# Nanobody changes against a PQQ enzyme repeat protein

The target was a PQQ enzyme repeat protein from Planctomycetaceae, possibly a single domain of it.

Target sequence: MSGGFLDDNAFSDQRPRRADSYQITDLLFLGFNSRVLAMDRDTGALIWSWKAPKGRSSYVAVLVDDEQLFVSIDGYTYCLDPFSGDQLWFNGLKGFGYGLPTLATAEQHTNSAGAAEMRAREQRRRNNSAQ

Starting binder, a 125-residue nanobody (VHH): QVQLQESGGGLVQAGGSLRLSCAASGHTDNLLLVGWFRQAPGKEREFVGAIILVKDSTSYADSVKDRFTISRDNAKNTVYLEMNNLKPEDTAVYYCAAAEKLARYPEPPKLYDYWGQGTQVTVSS

Structure prediction before any mutation:
């Protein structure tokens, strides 16, 4: 029985998608120990976990924008689907080293745990002169 | 592996009601989403509705909104599709499907990893 799968075009979607039964704002993302986790922010239930194929670090930076989840670990960069945890792309950034990144998009670079930590670490690294 | 079994299909007169069941067995602890689909002869498979198991959030296709209700009995690992005010155009084989992933929208069939065999619903005029 081939009852499961249709390609994107077989589902002739003549109407706008009607219901969004789960929204990006229902999720909490955690990055640490070479992993990214997604949890339901209301219940704490684990939705998915993802382990970076490349990169080993206790620190994992994450930034969510426009339904993309960007991840930086150990000099490697990934993009994940924030709902499923599927890896959408990877860039090893060969020759750029292993430094701690600041993640930003045109729309946002704050209010994620990773972005906040990156800014704090950058400030400490520069000089620890910020009050 | 997860196995899904639909039941409760049958013949019903227009305006009637029917409740379908989707019993899940096997390794069900990682399921996040259960969807209902239907396929009439000669037509493409159509999304009917879905439930997110983490918080019982439901969504429905416009053609069945206000007539169909999805619910579940967590103790029995069973999801229900209550169909009210049935119309001849609701005649189809109804499938339940389950996924271990969320997606932004529950409509694409490719989102679902596990499928039942289907149960026939026939609505006579």
């Amino acid at each position: 029985m081939s009852g499961g799968f249709l390609d994107d075009n077989a589902f002739s979607d003549q109407r706008p998608r009607r219901a969004d039964s789960y929204q990006i704002t229902d999720l909490l993302f955690l990055g640490f120990n070479s992993r990214v986790l997604a949890m339901d922010r209301d219940t704490g239930a684990l939705i998915w976990s993802w382990k970076a194929p490349k990169g080993r670090s206790s620190y994992v930076a994450v930034l969510v924008d426009d339904e993309q989840l960007f991840v930086s670990i150990d000099g490697y960069t990934y993009c994940l689907d924030p709902f499923s945890g599927d890896q959408l792309w990877f860039n090893g950034l060969k020759g750029f080293g292993y430094g701690l990144p600041t993640l930003a998009t045109a729309e946002q670079h704050t209010n994620s745990a990773g972005a906040a930590e990156m800014r704090a670490r950058e400030q400490r690294r520069r000089n620890n002169s910020a009050q | 592996q997860v196995q899904l079994q639909e039941s409760g299909g049958g013949l019903v007169q227009a305006g009637g009601s029917l409740r379908l069941s989707c019993a899940a067995s096997g390794h069900t602890d990682n399921l996040l989403l259960v969807g209902w689909f239907r396929q009439a002869p000669g037509k493409e498979r159509e999304f009917v509705g879905a439930i997110i198991l983490v918080k019982d959030s439901t969504s429905y296709a416009d053609s069945v909104k206000d007539r169909f209700t999805i619910s579940r009995d967590n103790a029995k690992n069973t999801v229900y599709l209550e169909m009210n005010n049935l119309k001849p155009e609701d005649t189809a084989v109804y499938y339940c499907a389950a996924a271990e992933k969320l997606a932004r929208y529950p409509e694409p069939p490719k989102l679902y990893d596990y499928w039942g065999q289907g149960t026939q619903v026939t609505v006579s005029s």

The target's site included Asp20 and Asp26 in helices, Leu27, Asp40 and Ile47 in strands, and loop residues such as Ser21, Tyr22, Asp42, Glu67, Phe83 and Asp86.

All structures were modelled, so every effect on binding is a prediction, not a measurement. Numbering is sequential along each chain, with no antibody scheme. Each trial changed the parent, the best design up to that point.

## Trial 1: serine 57 to asparagine, serine 59 to aspartate, glutamate 107 to tyrosine

The starting binder had no reliable placement on the target, so contacts could not be assigned to Ser57 and Ser59 in CDR2 or Glu107 in CDR3. Carrying these changes, the binder was predicted to bind better, and it became the parent.

Asn57 hydrogen-bonded to the backbone of target Asp20 and lay against Ser21 and Tyr22. Asp59 formed a salt bridge with target Arg18 and a hydrogen bond to Ser21, which Tyr107 only grazed. The new polar contacts may have anchored CDR2, though no change was tested alone.

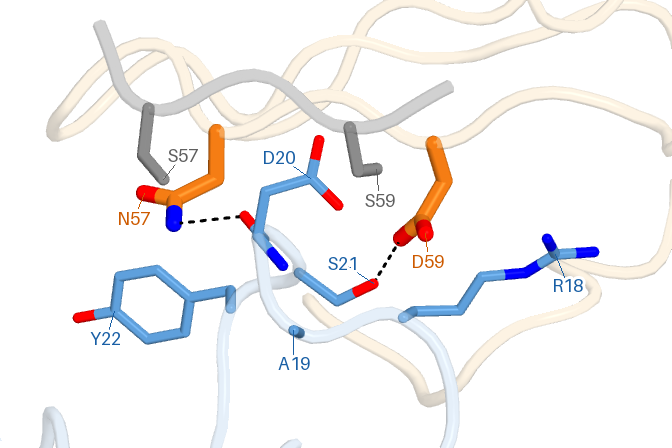
Serine 57 to asparagine and serine 59 to aspartate beside target Arg18, Asp20, Ser21 and Tyr22, with old side chains gray, new ones orange and target residues blue. Each close-up shows one of several predicted models, with close polar atoms joined by dashes; the text counts only contacts that most of the models share.

## Trial 2: valine 54 to tryptophan, aspartate 59 to glutamate, lysine 101 to glycine

Val54 in CDR2 nestled against target Tyr22, Asp40 and Ile47, and Asp59 engaged Arg18 and Ser21. Lys101 in CDR3 touched target Ser84 and paired with Asp86. When these changes were applied, predicted binding weakened sharply.

The variant could not be placed reliably. Crowding by tryptophan, glutamate's longer reach or the loss of lysine's charge could each have contributed.

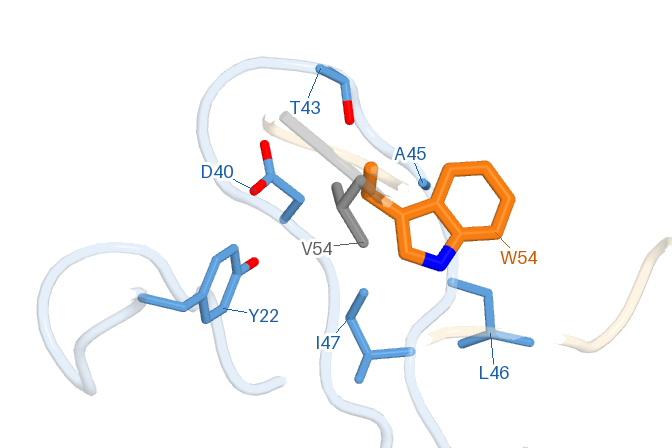
Valine 54 to tryptophan, overlaid on the parent's pose, near target Tyr22, Asp40 and Ile47.

## Trial 3: aspartate 59 to serine

Asp59 held target Arg18 by a salt bridge and Ser21 by a hydrogen bond. The Ser59 variant's affinity was estimated to be close to that of the parent, which was kept.

Serine merely rested against Ser21. As the binder shifted, Asn57 lost its bond to target Asp20 and Lys55 left Thr43, but the binder's Lys65 also moved away from the like-charged Arg18. That relief may have offset the losses, and the salt bridge appeared dispensable.

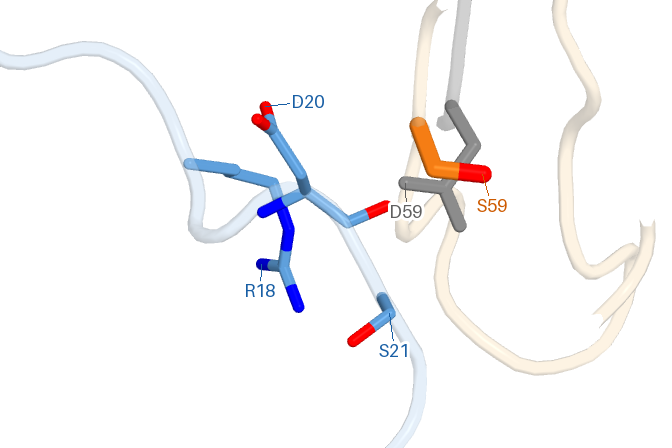
Aspartate 59 to serine near target Arg18, Asp20 and Ser21.

## Trial 4: valine 54 to asparagine

Val54 sat among target Tyr22, Asp40 and Ile47. Carrying asparagine there, the binder was predicted to bind far worse than the parent.

No dependable pose emerged. Asparagine is near valine in size, so its polar amide probably suited the tyrosine ring and isoleucine poorly.

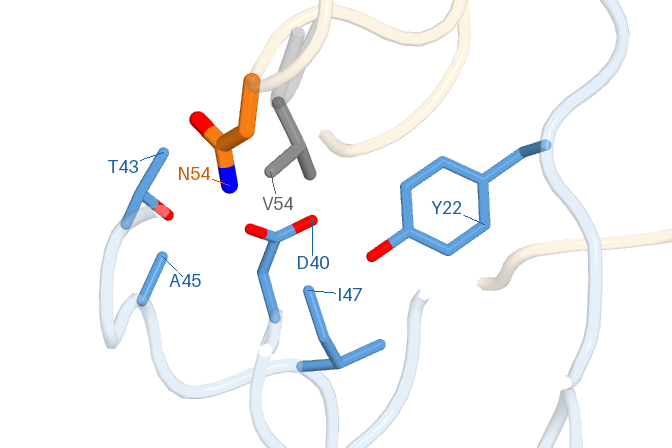
Valine 54 to asparagine, overlaid on the parent's pose, near target Tyr22, Asp40 and Ile47.

## Trial 5: valine 54 to arginine

The same valine contacted the acidic target Asp40 as well as Tyr22 and Ile47. When arginine was substituted, modelled binding weakened greatly.

The binder's position became uncertain. Arginine could in principle pair with Asp40, but this spot seemed to need a compact, nonpolar side chain.

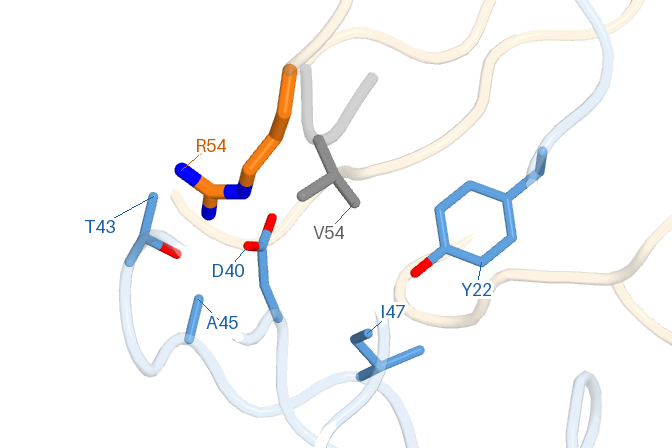
Valine 54 to arginine near target Tyr22, Asp40 and Ile47.

## Trial 6: isoleucine 52 to valine, proline 106 to threonine

Ile52 in CDR2 leaned on target Tyr22, while Pro106 in CDR3 had no lasting contact. This variant's affinity was estimated to be far higher than the parent's, and both changes were carried forward.

Val52 still met Tyr22, and Thr106 stayed clear of the target. The binder moved, and Asn57 gained a hydrogen bond to the backbone of target Ser21. Asp59 lost its Arg18 salt bridge and its packing against Ser21, while the binder's Lys65 drew away from Arg18. A smaller side chain or a more flexible CDR3 may have allowed better seating, but neither change was isolated.

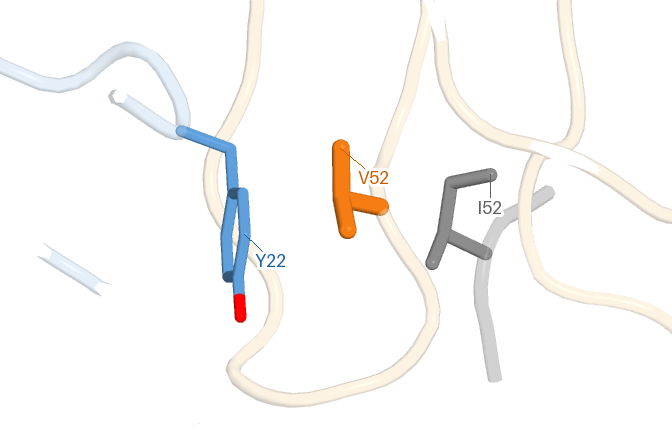
Isoleucine 52 to valine beside target Tyr22.

## Trial 7: aspartate 56 to serine

Asp56 in CDR2 made no consistent contact with the target. Carrying Ser56, the binder was predicted to bind far worse than the parent.

Serine made none either. The pose moved, and Asp59 traded its hydrogen bond to target Ser21 for simple packing. The contacts hardly explained so large a loss; aspartate may have supported the loop's shape.

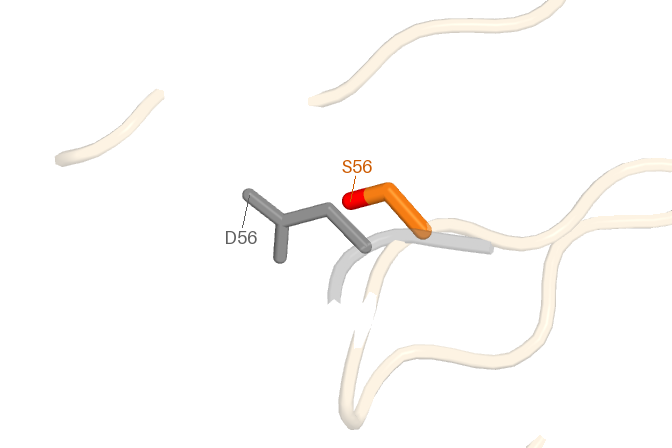
Aspartate 56 to serine, with no target residue close enough to draw.

## Trial 8: asparagine 57 to glutamine, alanine 103 to leucine, tyrosine 107 to phenylalanine

Asn57 hydrogen-bonded to the backbone of target Asp20 and Ser21 and touched Tyr22. In CDR3, Ala103 brushed target Phe83, and Tyr107 had no steady partner. When these changes were applied, predicted binding fell steeply.

No trustworthy placement was found. Glutamine's extra carbon may have carried the amide past its backbone partners, although the other changes could also have been responsible.

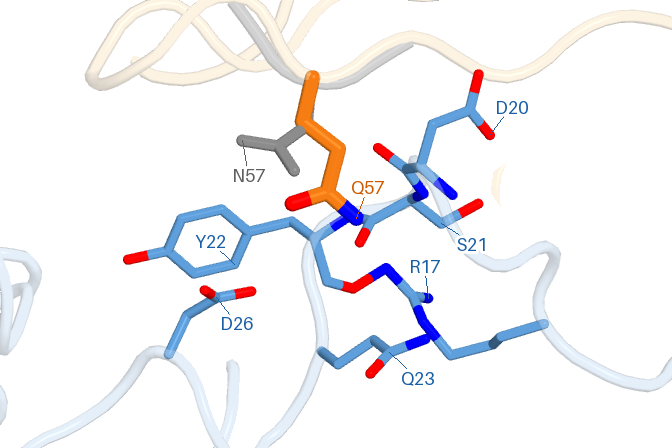
Asparagine 57 to glutamine, overlaid on the parent's pose, near target Asp20, Ser21 and Tyr22.

## Trial 9: asparagine 57 to histidine, tyrosine 107 to leucine

Asn57 gripped the target backbone at Asp20 and Ser21, while Tyr107 lacked a lasting contact. This variant's affinity was estimated to be far lower than the parent's.

Its pose was unresolved. Like glutamine, histidine may have been too large to reproduce asparagine's bonding geometry, but position 107 changed in both trials too.

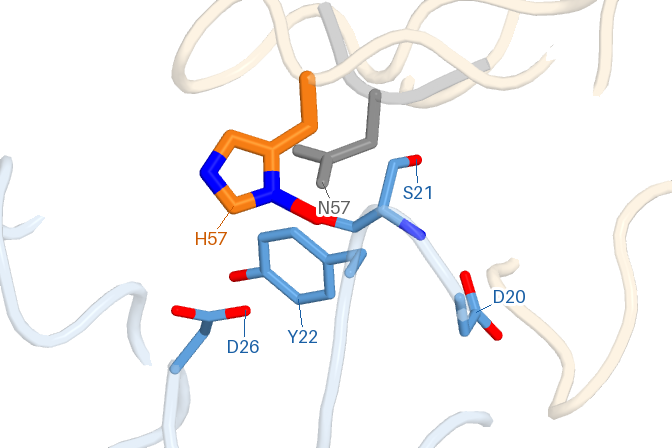
Asparagine 57 to histidine near target Asp20, Ser21 and Tyr22.

## Trial 10: valine 54 to proline, aspartate 59 to glutamine, leucine 102 to alanine

Val54 contacted target Asp40 and Ile47, and Asp59 hydrogen-bonded to Ser21. Leu102 in CDR3 lay among target Tyr22, Ile47 and Phe83. Carrying these changes, the binder was predicted to bind much worse than the parent.

The model gave no reliable pose. Proline, though compact and nonpolar, may have distorted CDR2, and alanine probably left the hydrophobic patch underfilled. The effects could not be separated.

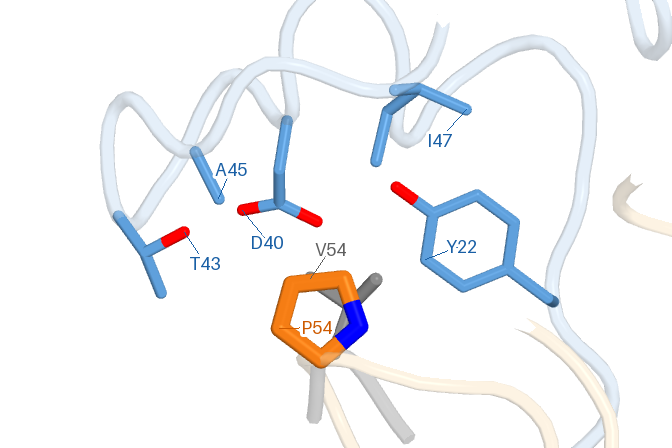
Valine 54 to proline, overlaid on the parent's pose, near target Tyr22, Asp40 and Ile47.

## Trial 11: tyrosine 107 to aspartate

Tyr107 had no persistent target contact. When aspartate replaced it, modelled binding weakened.

Asp107 formed a salt bridge with target Arg15, but Asn57 lost its hydrogen bond to the Ser21 backbone. The new charge pair apparently did not make up for the disturbance at CDR2.

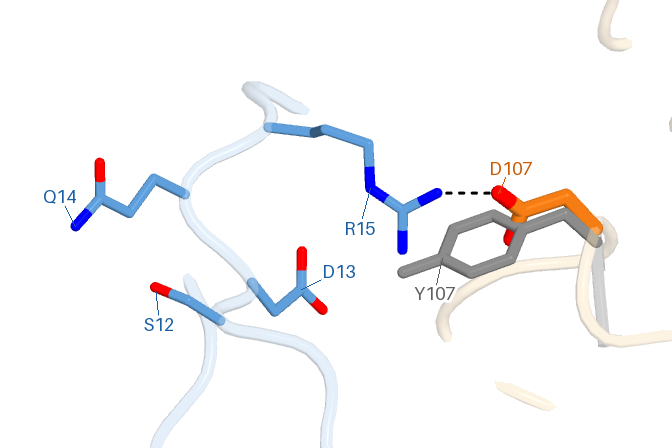
Tyrosine 107 to aspartate near target Asp13, Gln14 and Arg15.

## Trial 12: aspartate 59 to tryptophan, alanine 103 to leucine, tyrosine 107 to threonine

Asp59 hydrogen-bonded to target Ser21, Ala103 skimmed Phe83, and Tyr107 had no regular partner. This variant's affinity was estimated to be far below the parent's.

It could not be placed with confidence. Extra bulk at 59 or 103 may have obstructed the fit, though the loss of tyrosine could also have mattered.

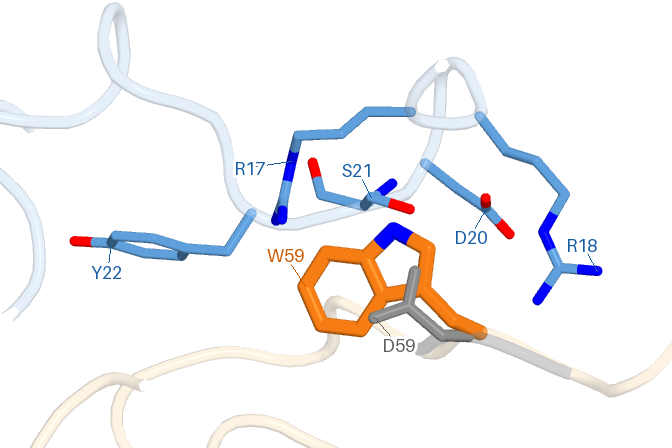
Aspartate 59 to tryptophan, overlaid on the parent's pose, near target Arg18, Asp20 and Ser21.

## Trial 13: threonine 58 to serine, arginine 104 to proline

Thr58 in CDR2 lightly touched target Asp20 and Ser21. Arg104 in CDR3 lay against target Phe83 and Glu67, forming a salt bridge with the latter. Carrying both changes, the binder was predicted to bind far worse than the parent.

No clear pose remained. Proline removed a charge and constrained the backbone, making it the likelier cause, though it was not tested alone.

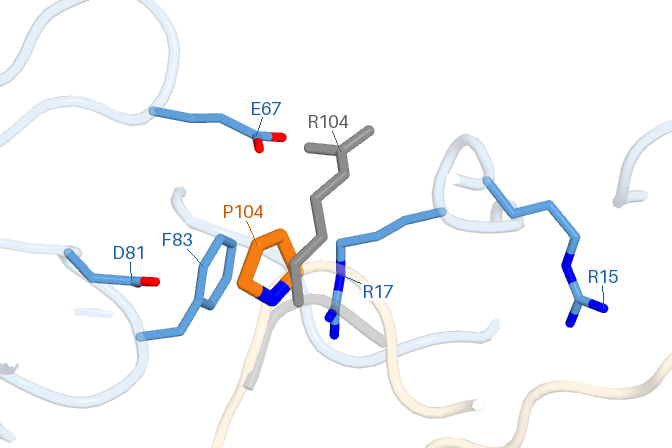
Arginine 104 to proline near target Glu67 and Phe83.

## Trial 14: leucine 33 to isoleucine

Leu33 in CDR1 made no sustained target contact. When isoleucine was substituted, predicted binding strengthened, and the variant became the parent.

Ile33 also stayed off the target, but the pose shifted: Leu102 reached target Leu27, while Lys55 stopped packing against Asp42. The effect was presumably indirect, perhaps through how the binder's loops fitted together.

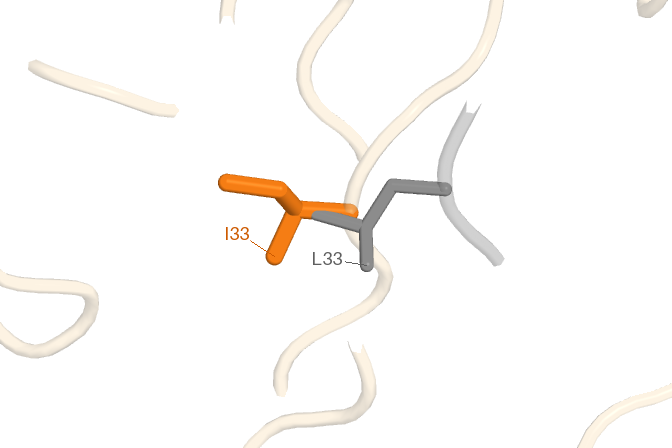
Leucine 33 to isoleucine, with no target residue close enough to draw.

## Trial 15: leucine 32 to phenylalanine, lysine 55 to arginine, arginine 104 to tyrosine

Leu32 in CDR1 grazed target Ile47. Lys55 in CDR2 formed salt bridges with target Asp26, Asp40 and Asp42 and touched Thr43, while Arg104 engaged Glu67 and Phe83. This variant's affinity was estimated to be far lower than the parent's.

Its placement was unreliable. Arginine's broader tip may have fitted the aspartate cluster poorly, tyrosine gave up the charge facing Glu67, and phenylalanine added bulk. No single cause could be assigned.

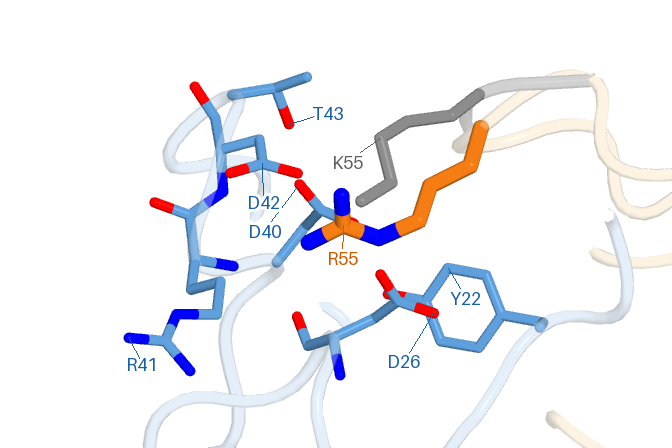
Lysine 55 to arginine, overlaid on the parent's pose, near target Asp26, Asp40 and Asp42.

## The final design

The best design came from trial 14 and combined Ile33, Val52, Asn57, Asp59, Thr106 and Tyr107. It was predicted to bind far better than the start, with moderate confidence in the modelled interface.

Final sequence: QVQLQESGGGLVQAGGSLRLSCAASGHTDNLLIVGWFRQAPGKEREFVGAIVLVKDNTDYADSVKDRFTISRDNAKNTVYLEMNNLKPEDTAVYYCAAAEKLARYTYPPKLYDYWGQGTQVTVSS

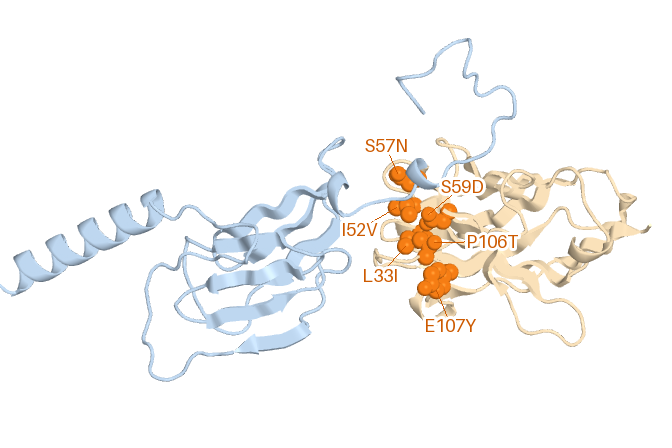
The final complex, with the target pale blue, the binder pale orange and side chains that differ from the start as orange spheres.

## What this target wants from a binder

The predictions favored nonpolar packing flanked by positive charges, supplied by CDR2 and CDR3. Binder Val52, Val54 and Leu102 gathered around target Tyr22, with Val54 also meeting Asp40 and Ile47, and Leu102 reaching Leu27, Ile47 and Phe83. The clearest preference was for compact valine at 54, where polar or long charged replacements each failed alone.

Binder Lys55 faced target Asp26, Asp40 and Asp42, Lys101 paired with Asp86, and Arg104 paired with Glu67. Asn57 offered a short amide to the Asp20 backbone. The predictions favored keeping these and Leu102, though each was replaced only alongside other changes. Position 59, beside target Ser21, accepted small polar aspartate or serine; larger residues there appeared only in combinations that fared poorly.

The predictions argued against adding a salt bridge at the expense of backbone hydrogen bonding, as Asp107 did, and against treating residues without target contacts as free to change. They favored keeping Asp56 and choosing isoleucine at 33, although neither steadily touched the target.